The starting design was an 87-residue helical minibinder that could not be placed reliably on its target, a BAG domain-containing protein from a flowering plant (Mesangiospermae). All structures and changes in binding described here were computed rather than measured.

Target sequence: MRKNSRIQSAHRAISSVTMEVDKLAEQVSAIEKSISSGIKVPEVQITTLIEMLMRQALKLDSISAEGDATSLKNLQGKRVQKCVETLDVLKISNAKVKPVIVTTKWETFDPPRALAQWEIFD

Starting binder sequence: SPTVKEIDEGVKKGQRLLEEGKYREALEEMEKTVREFKIVQKELIRRLKKLAKGPILEELLQRTFYAFAYVLMKMKTAVKKAEAANQ

Predicted structure:
């Protein structure tokens, strides 16, 4: 295998990881938005995403990179680490989100504080 | 070559060094343990490719590696943060 072929193979492998990390980062952002809006997500969704990110971290580690590929590999490694750290924080925040019990209410009666407080669980 | 037992002992040693406030030594131990983990991971994957086993066994091993890598990443980060704060 010529040296140029190995460099191009490393760039392609890193590009594949980058595309997957982009998709996973979008899912991290979606979870963050949900939790910040007071919507609890299943914890398994967070832990599954961590596992998928760790898969990319291991793929990156297996790539022998030289030249410009080294900086690209390091960038994606830092992105993965940051995503995992964010998910760890989100796991804590998600655990603090209280369930919202939504009841169907008839429009003809309007309990003054029932919907606004939900604390009465109706 | 390193074993899963040696990696487990390296993680425990790194944790003890952190508890003792020996942050530089803890970082060195955790970096050594991460290098040993990479060798063990590579060797186990290599052995699985030689077995006439289904993809399920390989996926279960990979999931185990993901969980272990996650723990090591967090410990290495914690050691680096502790060392930086002490510097």
């Amino acid at each position: 295998m010529r040296k140029n072929s190995r460099i191009q193979s490393a760039h392609r492998a890193i590009s594949s990881v980058t595309m997957e990390v982009d998709k996973l980062a979008e899912q991290v952002s979606a979870i963050e938005k949900s939790i910040s809006s007071g919507i609890k997500v299943p914890e398994v969704q967070i832990t599954t995403l961590i596992e998928m990110l760790m898969r990319q971290a291991l793929k990156l580690d297996s790539i022998s990179a030289e030249g410009d590929a080294t900086s690209l590999k390091n960038l994606q490694g830092k992105r993965v680490q940051k995503c995992v750290e964010t998910l760890d924080v989100l796991k804590i925040s998600n655990a603090k989100v209280k369930p919202v019990i939504v009841t169907t209410k008839w429009e003809t009666f309007d309990p003054p504080r029932a919907l606004a407080q939900w604390e009465i669980f109706d | 070559s390193p074993t899963v037992k040696e990696i487990d002992e390296g993680v425990k040693k790194g944790q003890r060094l952190l508890e003792e406030g020996k942050y530089r030594e803890a970082l060195e131990e955790m970096e050594k343990t991460v290098r040993e983990f990479k060798i063990v991971q590579k060797e186990l994957i290599r052995r699985l490719k030689k077995l006439a086993k289904g993809p399920i066994l390989e996926e279960l091993l990979q999931r185990t590696f993901y969980a272990f890598a996650y723990v090591l990443m967090k410990m290495k980060t914690a050691v680096k943060k502790a060392e930086a704060a002490n510097q």

Each variant was built on the incumbent, the best design up to that point. Residues belong to the binder unless assigned to the target.

## Variant 1: position 73

Met73, on helix 4, was changed to Phe; without a dependable starting pose, its contacts were unknown. Predicted binding was improved, and this variant became the incumbent. Phe73 lay against target Met54, Ala57, Val80, Gln81 and Val84. A rigid ring probably suited this mostly nonpolar patch better than flexible methionine.

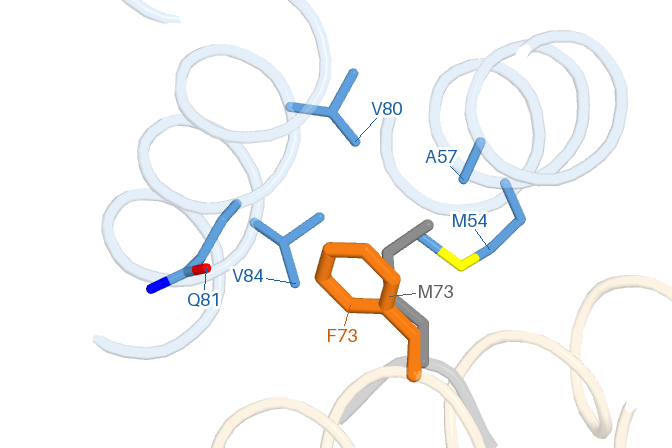
Met73 to Phe, with the old side chain gray, the new one orange, and target residues including Met54, Gln81 and Val84 blue. The close-ups each come from a single predicted structure, whose polar contacts are dashed; some don't hold up in repeat predictions, and the text doesn't count them.

## Variant 2: positions 8 and 48

Asp8 to Ile was paired with Leu48 to Ala. Asp8 had grazed target Pro112, and Leu48 had rested on target Phe121. The calculation disfavored the pair. No reliable pose remained, perhaps because alanine offered less nonpolar surface, although the two effects were not separated.

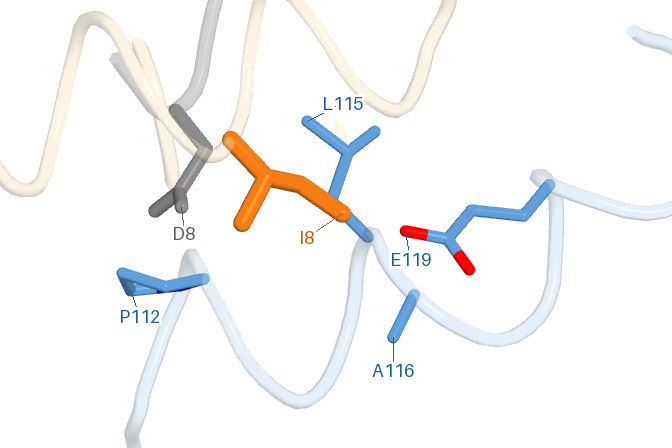
Asp8 to Ile, with target Pro112, Leu115, Ala116 and Glu119.

## Variant 3: position 70

Tyr70 to Phe removed the hydroxyl from a residue that contacted target Ile50, Met54 and Val84 and hydrogen-bonded to target Asp88. Predicted binding was sharply reduced, and the binder's placement became uncertain. Since the ring was retained, the hydroxyl's bond to the carboxylate probably helped anchor helix 4.

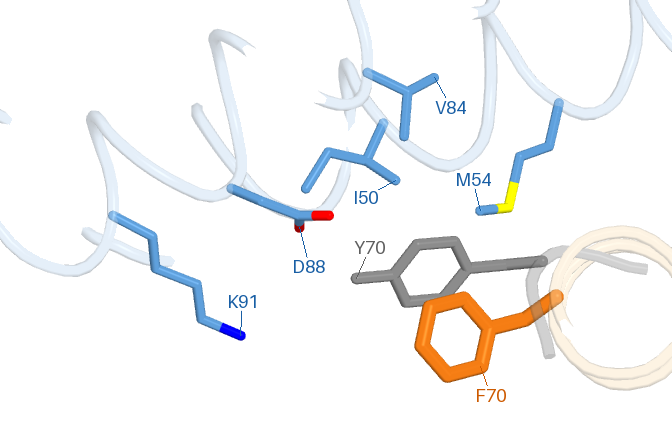
Tyr70 to Phe, with target Ile50, Met54, Val84 and Asp88.

## Variant 4: positions 60, 70 and 73

Leu60 to Val, Tyr70 to Trp and Phe73 to Ala altered a contact with target Trp118 and both rings lying on target Met54 and Val84. The set was strongly disfavored by the calculation and gave no dependable pose. Tryptophan may have fitted the tyrosine site poorly, while alanine could cover little of the neighboring patch.

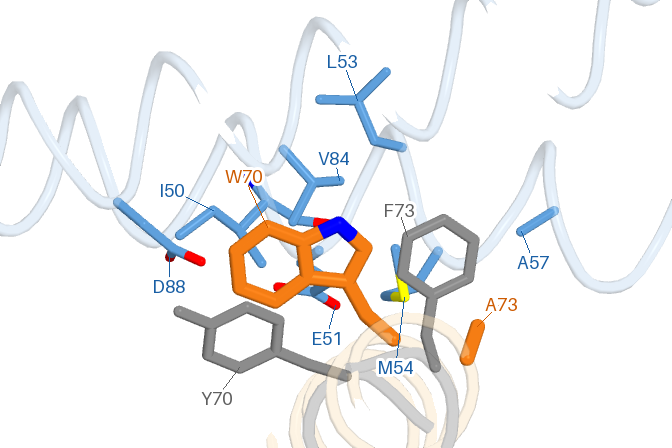
Tyr70 to Trp and Phe73 to Ala, with target Ile50, Met54, Val84 and Asp88.

## Variant 5: positions 38, 60 and 70

Lys38 to Met, at a loop position without a stable partner, accompanied Leu60 to Ala and Tyr70 to Asn, at the contacts with target Trp118 and Asp88. Predicted binding was greatly reduced, with no clear pose. Asparagine was probably too short and polar to replace tyrosine, though the other substitutions may have contributed.

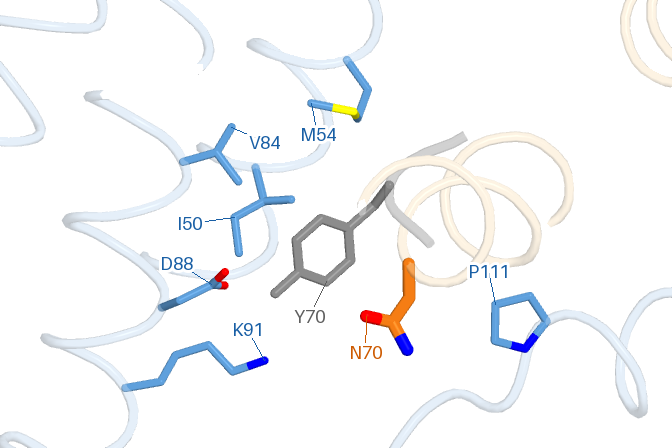
Tyr70 to Asn, with target Ile50, Met54, Val84 and Asp88.

## Variant 6: positions 60, 61 and 70

Leu60 to Ile and Leu61 to Val reshaped two contacts with target Trp118, alongside Tyr70 to Phe. Together they were predicted to destabilize the complex severely. The pose was unresolved, and the missing hydroxyl could have sufficed for this, as in variant 3.

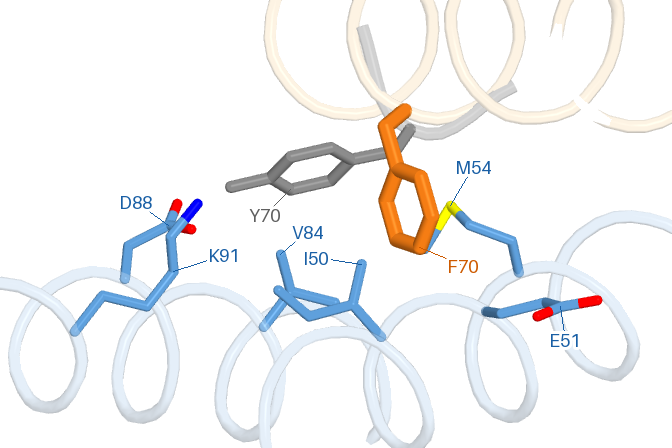
Tyr70 to Phe, with target Ile50, Glu51, Met54 and Asp88.

## Variant 7: positions 40 and 60

Val40 to Thr changed a loop residue with no lasting target contact, and Leu60 to Glu changed one resting on target Trp118. Predicted binding was greatly improved, and both substitutions entered the incumbent.

Neither new residue held a target contact, but the pose shifted. Leu44, Arg47 and Leu48 left target Phe121, while Val11 met target Leu58. Replacing leucine with a charge may have discouraged packing against the target's C-terminal end in favor of its helices, although neither substitution was tested alone.

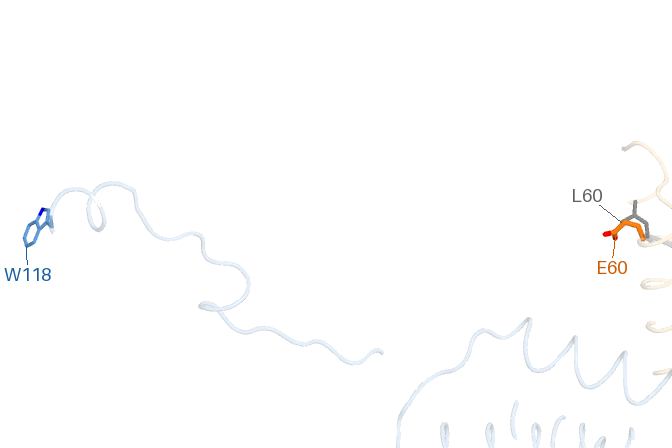
Leu60 to Glu, with target Trp118.

## Variant 8: position 67

Ala67 to Tyr enlarged a helix 4 residue that had no persistent target contact. The substitution was disfavored by the calculation. The tyrosine also found no partner, while Gln15 gained a hydrogen bond to the backbone of target Leu58. These contacts did not explain the decline.

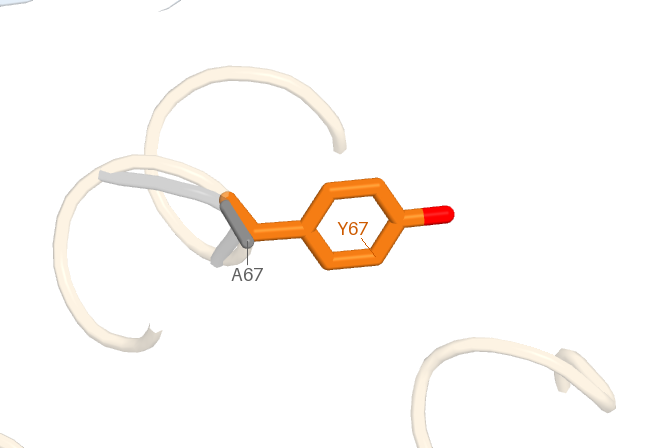
Ala67 to Tyr, with no target residue near enough to draw.

## Variant 9: position 41

Gln41, a loop residue without a regular target partner, was changed to Asp. Predicted binding was essentially unchanged, so the incumbent stayed. Asp41 was likewise unengaged. Arg63 gained a hydrogen bond to target Thr48 and a salt bridge to target Glu51, possibly offset by Val11 leaving target Leu58 and Tyr66 leaving target Met54.

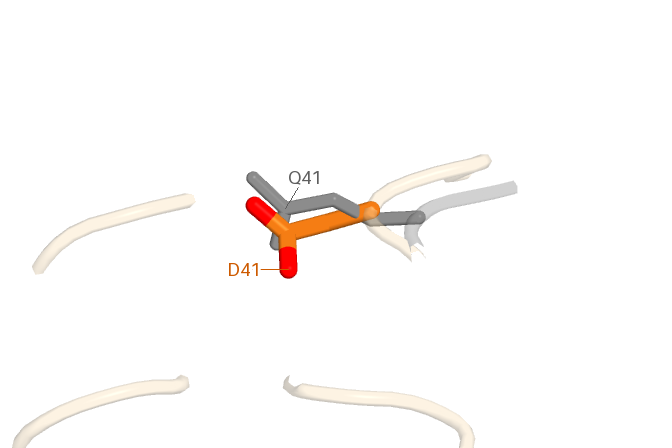
Gln41 to Asp, with no target residue within drawing range.

## Variant 10: positions 11 and 70

Val11 to Trp and Tyr70 to Asn altered the contact with target Leu58 and the ring bonded to target Asp88. The calculation strongly disfavored this variant, which could not be placed reliably. Losing tyrosine was a likely cause, though the bulk of tryptophan may also have mattered.

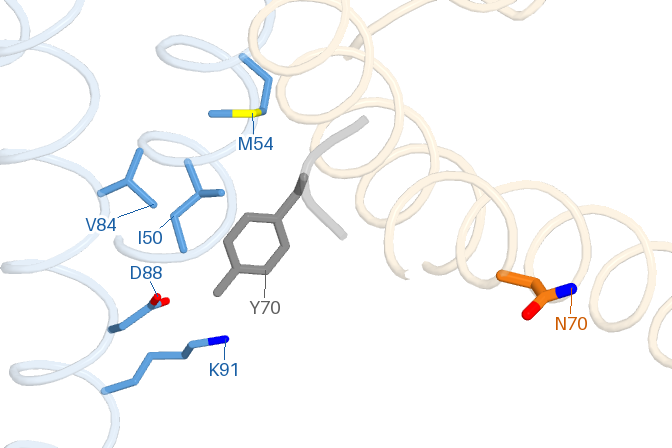
Tyr70 to Asn, with target Ile50, Met54, Asp88 and Lys91.

## Variant 11: position 81

Lys81, which formed a salt bridge with target Glu85, was changed to Leu. This alone was predicted to destabilize the complex greatly, and no trustworthy pose emerged. Leucine cannot pair with a carboxylate, suggesting that the positive charge helped position helix 4.

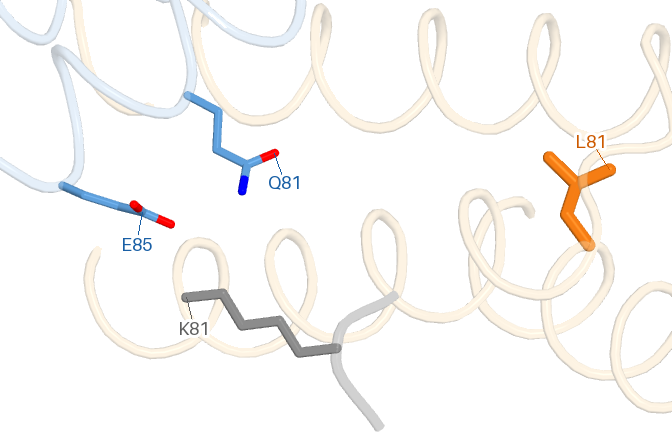
Lys81 to Leu, with target Gln81 and Glu85.

## Variant 12: positions 11 and 73

Val11 to Ala was combined with Phe73 to Asn. The valine had touched target Leu58, and the ring target Met54, Gln81 and Val84. Predicted binding was much reduced. The pose became uncertain, plausibly because nonpolar packing was removed at two sites.

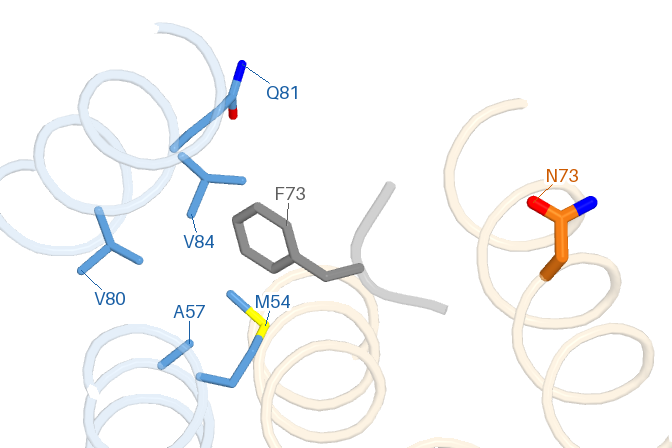
Phe73 to Asn, with target Met54, Gln81 and Val84.

## Variant 13: positions 15, 66 and 76

The substitutions were Gln15 to Trp, Tyr66 to Gln and Lys76 to His. Gln15 had touched target Leu58, Tyr66 had spanned target Glu51, Met54, Arg55 and Leu58, and Lys76 had brushed target Asp61. The combination was heavily disfavored by the calculation and lacked a settled pose. Loss of the broad Tyr66 contact was one plausible cause.

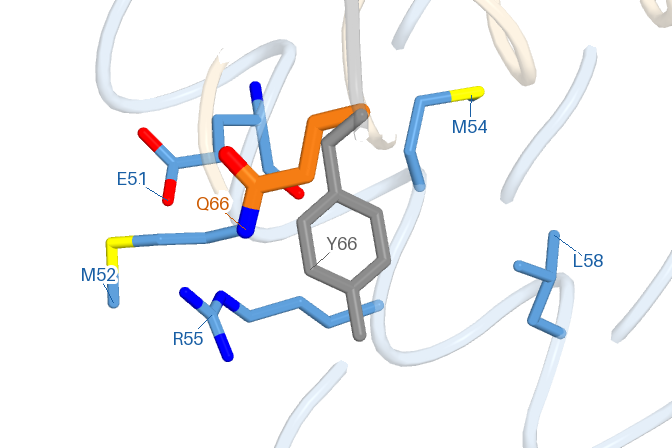
Tyr66 to Gln, with target Glu51, Met54, Arg55 and Leu58.

## Variant 14: positions 66 and 77

Tyr66 to His changed that same ring, and Thr77 to Arg lengthened a residue that just reached target Gln81 and Glu85. A large reduction in predicted binding followed. Arg77 lay against both and formed salt bridges with target Glu85 and Asp88, but His66 kept only target Glu51, and Val11 lost target Leu58. The added charge pairs apparently did not make up for the lost packing.

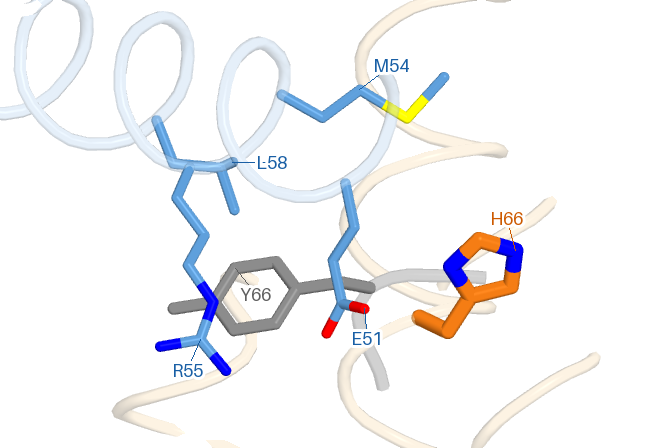
Tyr66 to His, with target Glu51, Met54, Arg55 and Leu58.

## Variant 15: positions 70 and 74

Tyr70 to Phe and Lys74 to Asn replaced the residues that gave target Asp88 a hydrogen bond and a salt bridge. Predicted binding was steeply reduced, leaving no reliable pose. This fitted an anchoring role for that aspartate, although the lysine's share was not isolated.

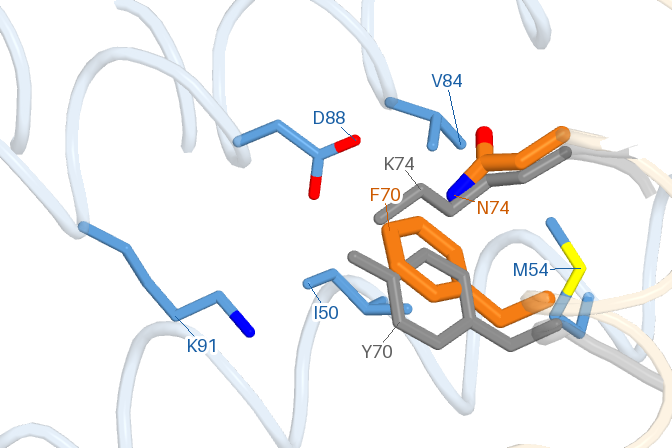
Tyr70 to Phe and Lys74 to Asn, with target Val84, Asp88 and Lys91.

## Variant 16: positions 41, 62 and 67

Gln41 to Asp, Gln62 to Met and Ala67 to Tyr changed three residues without stable target contacts. The combination was predicted to stabilize the complex and became the incumbent.

Tyr67 now lay on target Thr47 and Glu51 and hydrogen-bonded to target Lys91, while Arg63 engaged target Thr48 and Glu51. Val11 lost target Leu58, Phe73 lost target Met54, and Asp41 and Met62 had no steady partners. Alone, Asp41 had been neutral and Tyr67 unfavorable, so the tyrosine's new contacts apparently depended on context. Met62 was never tested separately.

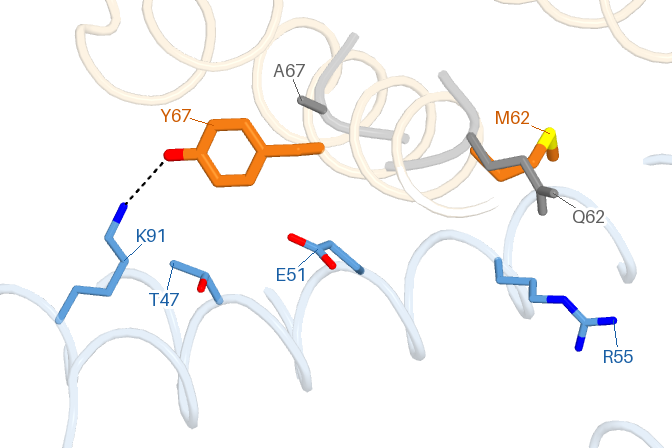
Ala67 to Tyr and Gln62 to Met, with target Thr47, Glu51, Arg55 and Lys91.

## Variant 17: positions 47, 67 and 74

Arg47 to Gln, Tyr67 to Asn and Lys74 to Arg altered, respectively, a salt bridge to target Glu51, the ring on target Thr47 and a salt bridge to target Asp88. The calculation strongly disfavored them. Gln47 and Asn67 held no target contacts, and Arg63 lost target Thr48. Arg74 stayed near the like charge of target Lys91 without the bridge. These losses probably added together.

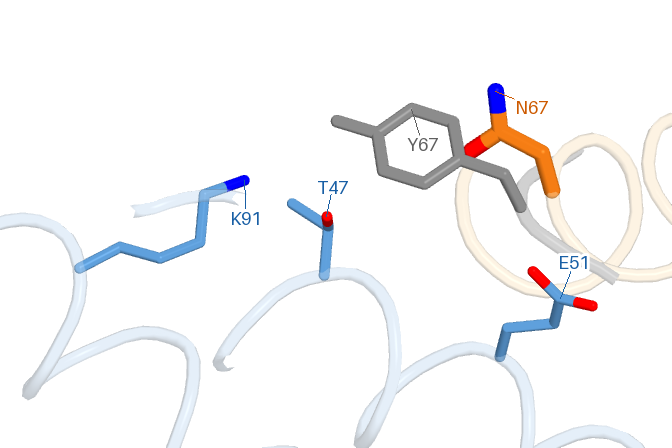
Tyr67 to Asn, with target Thr47, Glu51 and Lys91.

## Variant 18: positions 12 and 66

Lys12 to Arg changed a residue skimming target Asp61, and Tyr66 to Lys replaced the ring spanning target Glu51 to Leu58. Predicted binding was reduced. In a shifted pose, Lys66 formed a salt bridge with target Glu51, Arg12 and Asp8 reached target Leu58, and Phe73 regained target Met54. However, Arg47 lost its salt bridge, Arg63 lost target Thr48, and Asp8 approached the like charge of target Asp61. The new contacts seemingly could not offset these costs and the missing ring.

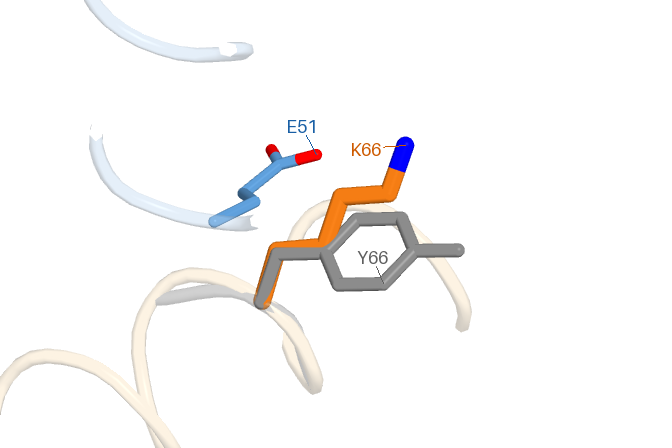
Tyr66 to Lys, with target Glu51.

## The final design and the target's preferences

Variant 16 was the best overall, with a confidently modelled interface and predicted binding greatly improved over the start. It carried Val40 to Thr, Gln41 to Asp, Leu60 to Glu, Gln62 to Met, Ala67 to Tyr and Met73 to Phe.

Final binder sequence: SPTVKEIDEGVKKGQRLLEEGKYREALEEMEKTVREFKITDKELIRRLKKLAKGPILEEELMRTFYYFAYVLFKMKTAVKKAEAANQ

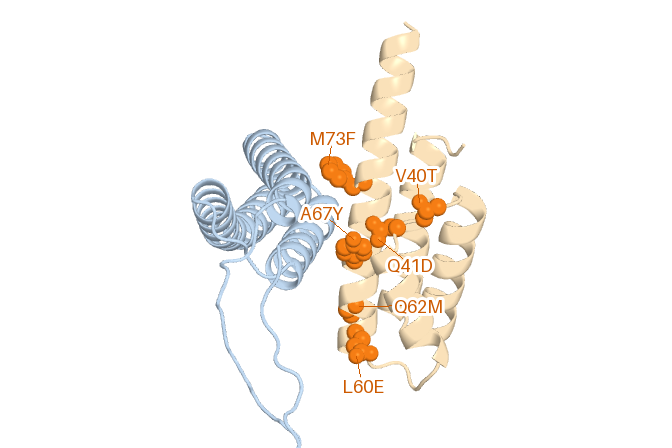
The final complex, with the target pale blue, the binder pale orange and side chains differing from the start as orange spheres.

The predictions favored a row of aromatic residues on helix 4 facing the target's helices. Position 70 called for tyrosine, with its ring on target Ile50, Met54 and Val84 and its hydroxyl on target Asp88. Tyr66 spanned target Glu51 to Leu58, Phe65 also touched target Leu58, and Phe73 covered target Gln81, Val84 and Glu85. Tyr67 extended the row, but was favored only in combination.

Positive side chains complemented the surrounding acids: Arg47 and Arg63 at target Glu51, and Lys74 at target Asp88. Lysine was also strongly preferred to leucine at position 81, although its bridge to target Glu85 was not among the final contacts. The calculations argued against removing the Tyr70 hydroxyl, and against combinations that shrank the interface rings or traded their packing for extra salt bridges.